# Nanobody variants against a Pseudomonas anaerobic nitric oxide reductase transcription regulator

Target sequence, possibly a single domain of the regulator: MPSSTSDGVGSPQTNLGLREAVDAYQKQLIQSALERHQYRWADVARALGLDRANLNRLARRLGVK

Starting nanobody (VHH) sequence: QLQLQESGPGLVKPSETLSLTCTVSGGSVSNIGYAWGWIRQPPGKGLEWIGHILPAGITLYNPSLENRVTISVDTSKNQFSLKLSSVTAADTAVYYCARSSVWLLGENSFDYRGQGTLVTVSS

This is the structural model for those sequences.
């Protein structure tokens, strides 16, 4: 992960825990939406406000698919 | 129109608890697509992320602060708040409340931010 800097954007160098927590939450949102929408990815993308390609990449990164 | 307004004491004594509230108008703290967060900027330094709270009450905290930070929501008042315990002079900063998309939380990306309130930690 990128280090924290003082270049005018709060960079979370101590955000290793943040990345993990964000990943867990995002994974939970996707998994919950998959269950609600019968694993129909188009419906999940619509429900989460994401396009299909971004949802697919995110789901693979998070280990949901 | 969404607006965020910080409120709370501008002066806090060392070792005590800094307590701030953000009042949200023109939107709901219960919207599942958004997380509600606190950031701060110490004098002469960059922005530091403190934490977020999500609609289900899930909290995400900066690891360097997590043992001292509590963020909570009061849905009946459409507010969320920050408590930072055991403060020192290093906690002197301008504190901002902010809204983020849950999909952009790790990028320090905020689509709305309050005007900020200076909190000074001093004897």
């Amino acid at each position: 992960m990128p280090s924290s800097t003082s270049d005018g954007v709060g960079s979370p160098q101590t955000n290793l825990g943040l990345r993990e927590a964000v990943d867990a939450y995002q994974k939970q949102l996707i998994q919950s939406a998959l269950e609600r929408h019968q694993y129909r990815w188009a419906d999940v993308a619509r429900a989460l406000g994401l396009d299909r390609a971004n949802l697919n990449r995110l789901a693979r990164r998070l280990g949901v698919k | 129109q969404l607006q965020l307004q910080e409120s709370g004491p501008g002066l806090v004594k060392p070792s005590e608890t800094l307590s701030l509230t953000c009042t949200v108008s023109g939107g709901s703290v219960s919207n599942i697509g958004y997380a509600w967060g606190w950031i701060r900027q110490p004098p002469g330094k960059g922005l530091e992320w403190i934490g977020h709270i999500l609609p289900a009450g899930i909290t995400l905290y900066n690891p360097s602060l997590e043992n001292r930070v509590t963020i909570s929501v009061d849905t009946s008042k459409n507010q969320f708040s920050l408590k930072l315990s055991s403060v020192t002079a290093a906690d002197t900063a301008v504190y901002y409340c902010a809204r983020s998309s849950v999909w952009l939380l790790g990028e320090n990306s905020f689509d709305y931010r309050g005007q900020g309130t200076l909190v000074t930690v001093s004897s």

The site is a largely helical, hydrophobic surface. In the starting design, the binder's CDR2 lies against target L18, A21 and Y25, while CDR3 covers target V22, Y25, Q26, L29 and I30 and reaches L48, L50 and L58. Residues are numbered sequentially along each chain, without an antibody numbering scheme.

All structures and binding effects are computed predictions, and experiments might show otherwise. Each trial mutates the best design so far, called the reference, and is compared with it.

## The CDR3 tryptophan and the CDR2 patch

Trial 1, W103F, is disfavored by the calculation. Binder W103, in CDR3, sits among target Q26, L29, I30, L48, L50 and L58, a mostly aliphatic pocket. The variant cannot be placed reliably on the target. Phenylalanine remains aromatic, but its smaller ring probably fills the pocket less well than the indole.

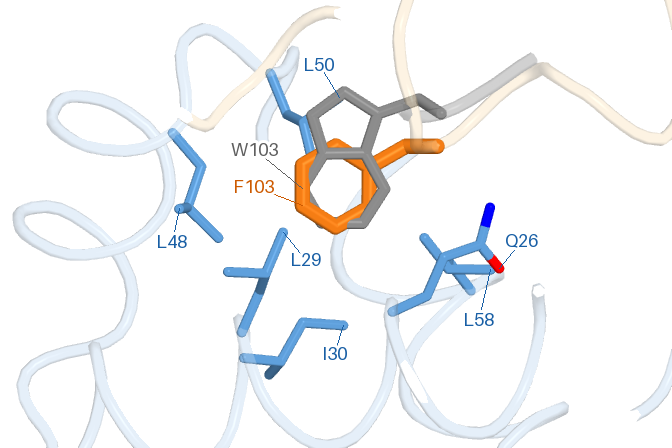
W103F is shown with target Q26, L29, I30, L48, L50 and L58, the old side chain in gray, the new one in orange and target residues in blue. Throughout, dashed lines are the polar contacts of just the one model drawn; the discussion ignores those that don't recur across predictions.

Trial 2 introduces L60E, which the calculation disfavors. Binder L60, in CDR2, rests on target L18 and A21, and the variant has no dependable binding geometry. Neither target side chain can compensate a charge, so the cost of removing water from a carboxylate is a plausible cause.

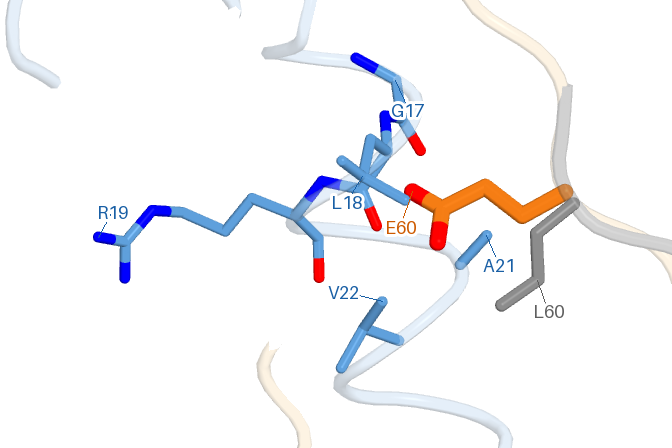
L60E is laid onto the reference pose beside target G17, L18, R19, A21 and V22.

In trial 3, L54S+N108Y is disfavored. In the reference, binder L54 of CDR2 lies against target Y25, while N108 of CDR3 only grazes target P12. The variant's position is uncertain. Serine would offer the tyrosine ring less nonpolar surface, but that effect cannot be separated from the added bulk at position 108.

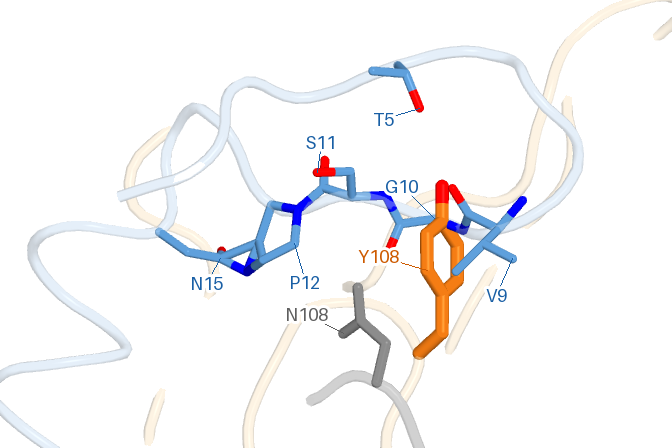
N108Y is laid onto the reference pose near target T5, V9, G10, S11, P12 and N15.

Trial 4, I58R+L105I, is about neutral in the calculation. Binder I58, in CDR2, contacts target Y25, whereas the arginine, in a shifted pose, only brushes target S3, T5 and A21. At CDR3 position 105, isoleucine meets target V22 as leucine does. This suggests that the I58 contact is dispensable and that a similar aliphatic side chain serves at 105, although opposing effects could cancel. The starting design remains the reference.

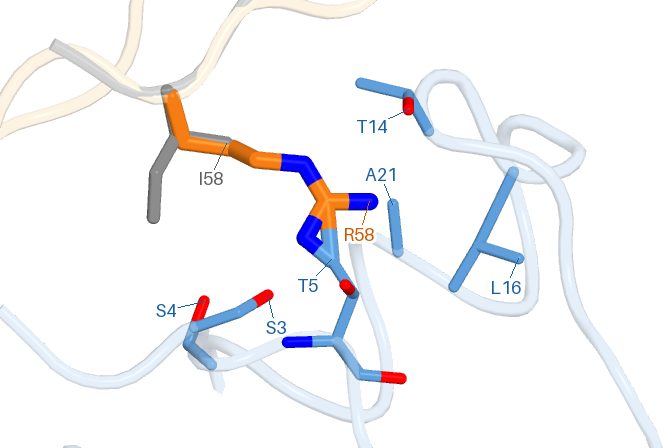
I58R is shown near target S3, T5, T14 and A21, with the reference binder laid onto the variant's pose.

## The rim around target Y25 and L29

Trial 5, A56N+G106S, is strongly favored by the calculation. Binder A56, in CDR2, has no stable contact, whereas asparagine lies against target Y25. In CDR3, G106 lightly touches target V22, and serine finds no lasting partner.

The binder also resettles. Its I32, in CDR1, gains a backbone hydrogen bond to target Y25 and a contact with L29, and its P55 meets Y25 as well. Binder W49, I58 and L60 lose their contacts with target L18, Y25 and A21, respectively. Fuller engagement of Y25, which offers both a broad ring and a hydroxyl, may explain the gain, but neither mutation can be credited alone. Both are carried forward in the new reference.

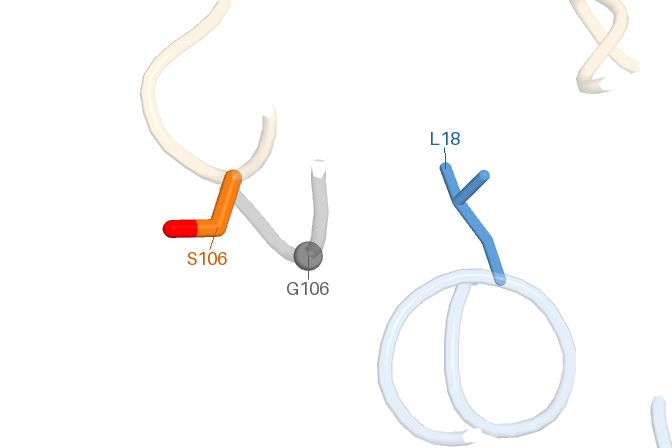
G106S is shown beside target L18.

Trial 6 applies W103F to this new reference, and the calculation disfavors it. Phenylalanine reaches the same target residues as tryptophan: Q26, L29, I30, L48, L50 and L58. The pose moves, however, and binder L105 comes away from target V22. Touching the same pocket walls with a smaller ring appears not to reproduce the fit of the indole.

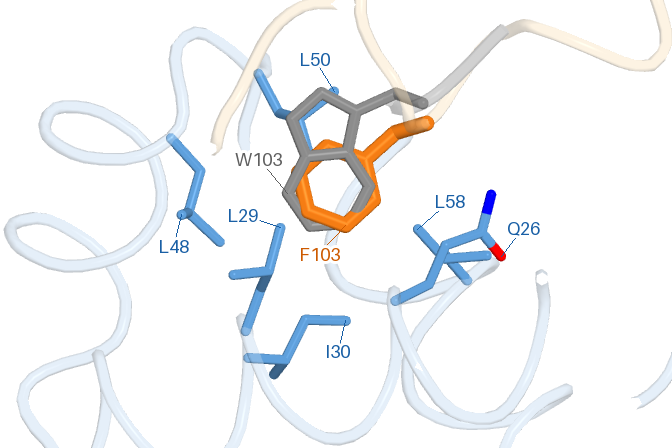
W103F is shown among target Q26, L29, I30, L48, L50 and L58.

In trial 7, I32Y+L105W is disfavored. Tyrosine at binder position 32 keeps the backbone hydrogen bond to target Y25 but loses the isoleucine's contact with L29. Tryptophan at 105 retains target V22 and adds L18, which binder framework residue W49 also regains as the pose adjusts. The lost L29 contact or the larger side chains may be responsible, and the added contacts do not make up the difference.

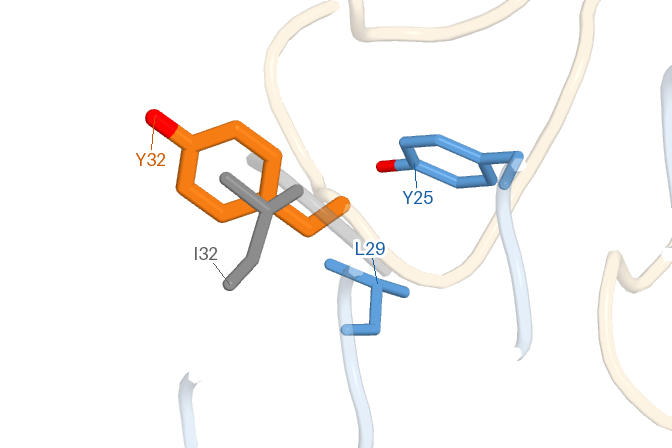
I32Y is shown with target Y25 and L29.

Trial 8 combines I32V+N56D and is strongly disfavored by the calculation. In a shifted pose, binder V32 preserves the backbone hydrogen bond to target Y25 but no longer reaches L29. Aspartate at 56 lies against Y25, as asparagine does. The shorter side chain at 32 and a negative charge beside an aromatic ring could each contribute, though the contacts alone do not explain so large a loss.

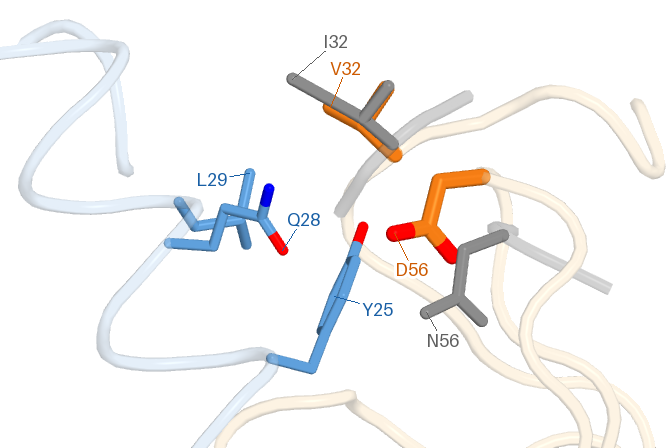
I32V+N56D is shown with target Y25, Q28 and L29.

## The helix face and the adjoining pocket

Trial 9, L60W+W103S, is strongly disfavored. In the reference, binder L60 rests on target L18 and W103 occupies the aliphatic pocket. No reliable complex emerges for the variant. A small polar serine would leave most of the pocket empty, and tryptophan at 60 may crowd the helix, but their shares of the loss are unknown.

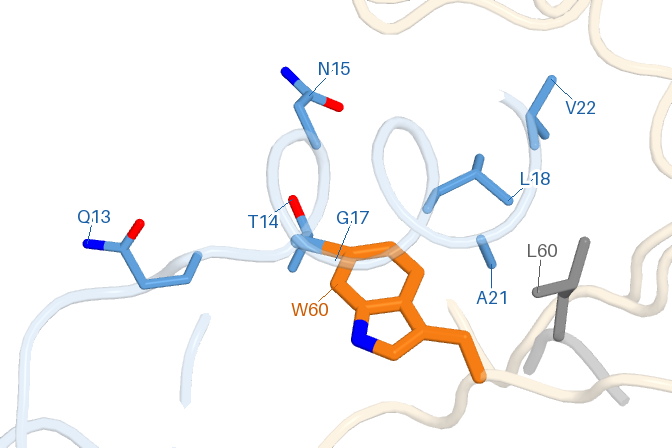
L60W is shown near target Q13, T14, N15, G17, L18, A21 and V22.

Trial 10 introduces P55G+N56G, which the calculation neither favors nor disfavors. Both original CDR2 side chains lie against target Y25. In the variant, G55 forms a backbone hydrogen bond to Y25 and G56 makes no persistent contact. The shifted binder also brings W49 back to target L18 and I58 back to Y25. A more flexible loop seems able to hold the tyrosine another way, so the N56 side chain is not essential in this setting. The reference keeps P55 and N56.

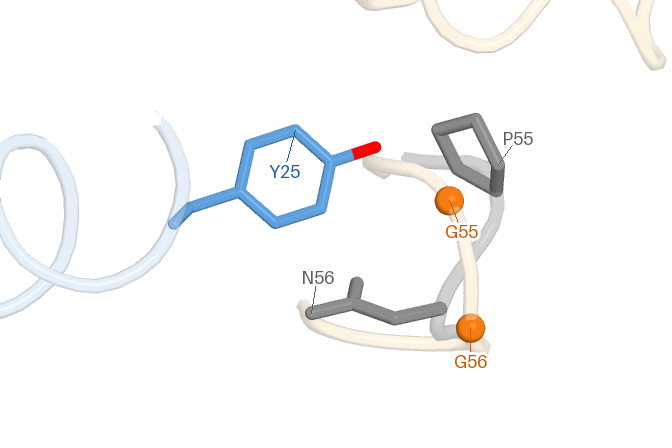
P55G+N56G is shown beside target Y25.

In trial 11, the calculation strongly disfavors L54F+L105A. Binder L54 only skims target A21 and Y25 in this reference, and L105 sits against V22. The variant cannot be positioned with confidence. Alanine probably falls short of V22, and a rigid phenyl ring at 54 may fit poorly against the helix; either or both could matter.

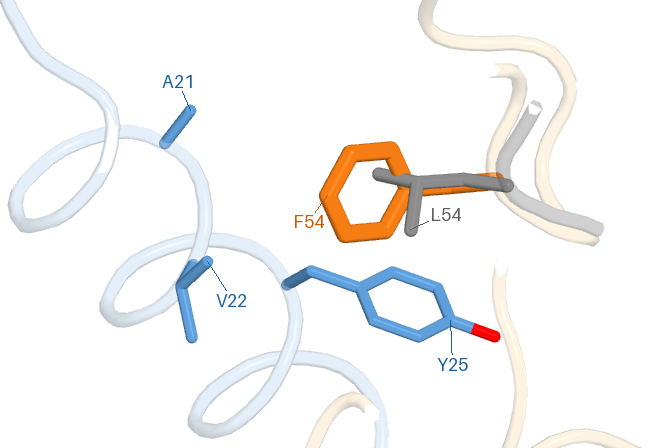
L54F is shown with target A21, V22 and Y25.

Trial 12, W103V, is strongly disfavored by the calculation. Binder W103 spans the pocket from target Q26, L29 and I30 to L48, L50 and L58, and the valine variant has no well-defined placement. Hydrophobic character alone appears insufficient. The loss is greater than with phenylalanine in the same reference, consistent with a need for a large, flat side chain.

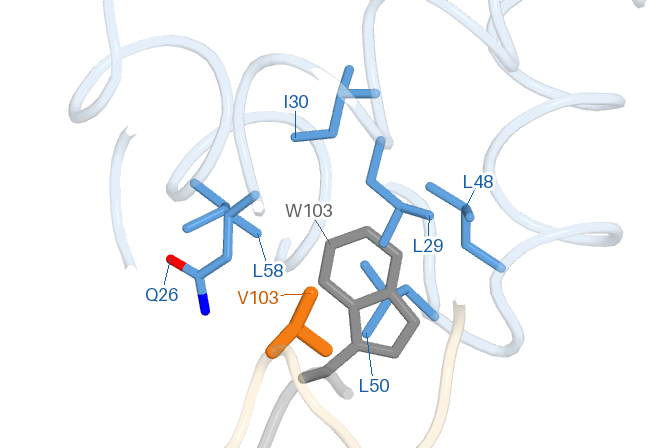
W103V is shown among target Q26, L29, I30, L48, L50 and L58.

Trial 13 introduces L60V, which the calculation favors. Valine keeps the leucine's contact with target L18. As the pose adjusts, binder W49 also meets L18, and L54 settles against target A21 and V22. A shorter nonpolar side chain may let its neighbors approach the helix, a reading that fits the losses with charged glutamate and, less directly, with the pair containing bulky tryptophan. L60V joins the reference.

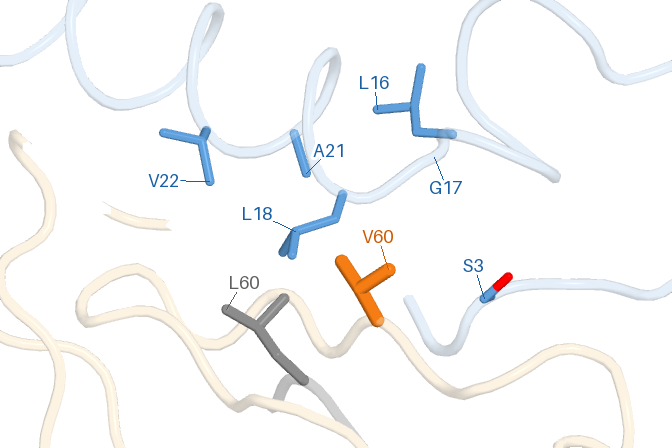
L60V is shown near target S3, L16, G17, L18, A21 and V22.

In trial 14, W103F+S106K is disfavored. In the shifted pose, phenylalanine keeps most of the tryptophan's partners but loses target I30. Binder S106 has a marginal contact with target L18, and lysine has no stable one. The earlier W103F results point to the smaller ring as the likely cause, although a contribution from lysine is not excluded.

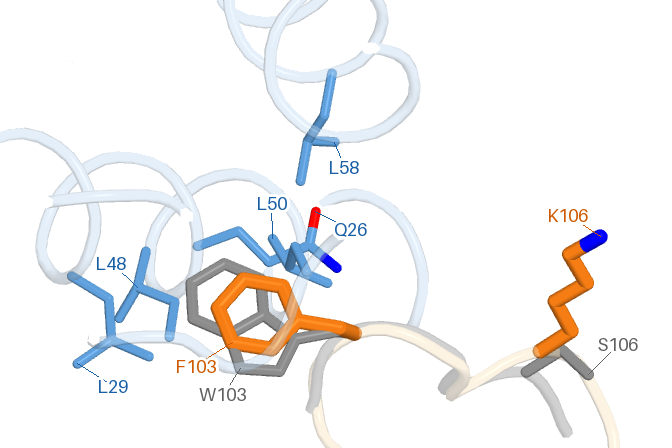
W103F+S106K is shown with target Q26, L29, L48, L50 and L58, the reference binder laid onto the variant's pose.

Trial 15, L54Y+G57R, is strongly disfavored by the calculation. Binder L54 now contacts target A21, V22 and Y25, while G57, also in CDR2, has no regular partner. The variant yields no trustworthy pose. Tyrosine may be too large for the leucine's place, and replacing glycine may restrict the turn of the loop.

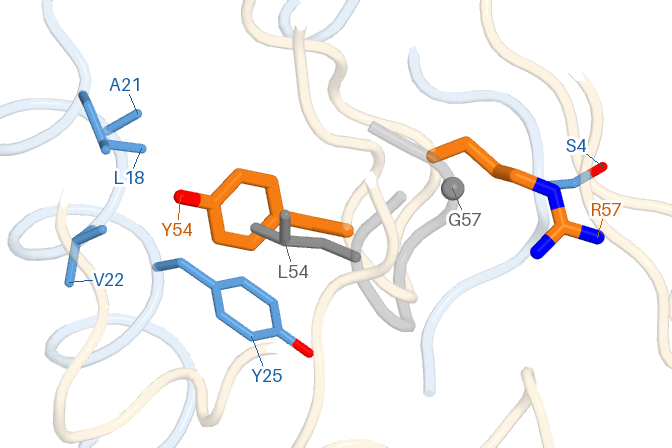
L54Y+G57R is shown near target S4, L18, A21, V22 and Y25.

## Loop residues beside binder W103 and L54

In trial 16, L104D is favored by the calculation. Neither leucine nor aspartate at this CDR3 position makes a sustained contact with the target. The pose shifts and binder E107 loses its contact with target L18, so the contacts do not explain the gain. One possibility is that the position faces solvent, where aspartate is better suited than leucine. L104D is carried forward.

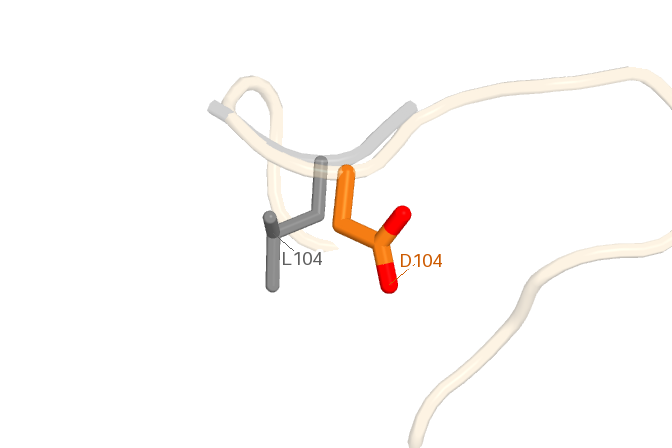
L104D is shown with the reference binder laid onto the variant's pose and no target residue near enough to draw.

Trial 17 introduces P55Q, and the calculation strongly disfavors it. Glutamine lies against target Y25, as proline does. In the altered pose, binder I32 and L54 gain contacts with target L29 and Y25, respectively, while W49 loses target N15. These exchanges do not account for the size of the effect. Loss of proline's rigidity is unlikely to be the whole reason, since glycine is tolerated alongside N56G; a longer polar side chain may be harder to accommodate. The reference keeps P55.

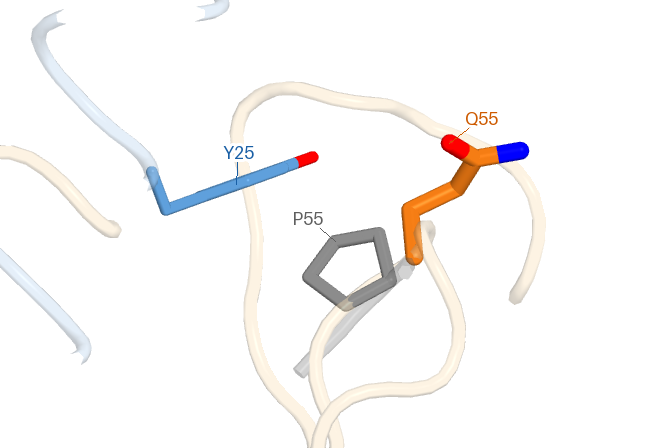
P55Q is shown beside target Y25.

## The whole interface

The best design of the series is that of trial 16, which carries A56N+L60V+L104D+G106S. The calculation strongly favors it over the start, and its interface is predicted with moderate confidence.

Its sequence is: QLQLQESGPGLVKPSETLSLTCTVSGGSVSNIGYAWGWIRQPPGKGLEWIGHILPNGITVYNPSLENRVTISVDTSKNQFSLKLSSVTAADTAVYYCARSSVWDLSENSFDYRGQGTLVTVSS

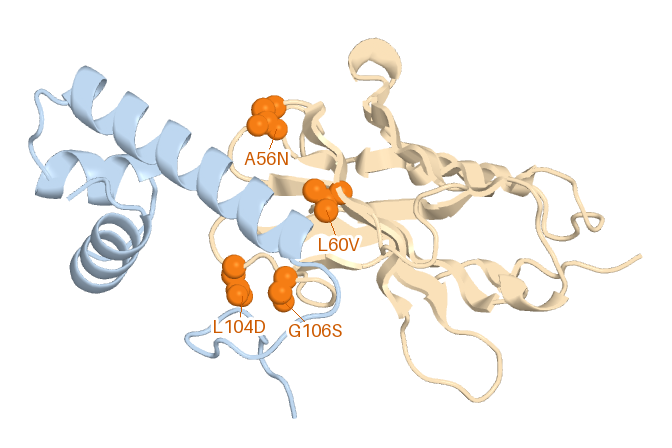
The whole complex is shown with the target in pale blue, the binder in pale orange and the side chains that differ from the start as orange spheres.

Against this target, the predictions most clearly favor tryptophan at binder position 103, filling the pocket of target Q26, L29, I30, L48, L50 and L58. Along the helix they favor aliphatic side chains of modest size: binder V60 against target G17 and L18, L54 against A21 and V22, and L105 against L18 and V22. Binder W49 meets target N15 and L18, and binder E107 hydrogen bonds to the backbone of N15.

Target Y25 is the other focus of the modelled interface. Binder P55, N56 and V102 surround it, the backbone of I32 hydrogen bonds to it, and the backbone of V102 bonds to the neighboring target Q26. Compact, uncharged residues appear to suit binder positions 55 and 56, while aspartate is preferred to leucine at 104, away from the contact surface.

The predictions argue against a smaller residue at 103, glutamate at 60 and glutamine at 55. With less certainty, because the mutations come in pairs, they also argue against serine or an aromatic ring at 54, aspartate at 56, tryptophan at 60, alanine or tryptophan at 105, and valine or tyrosine at 32.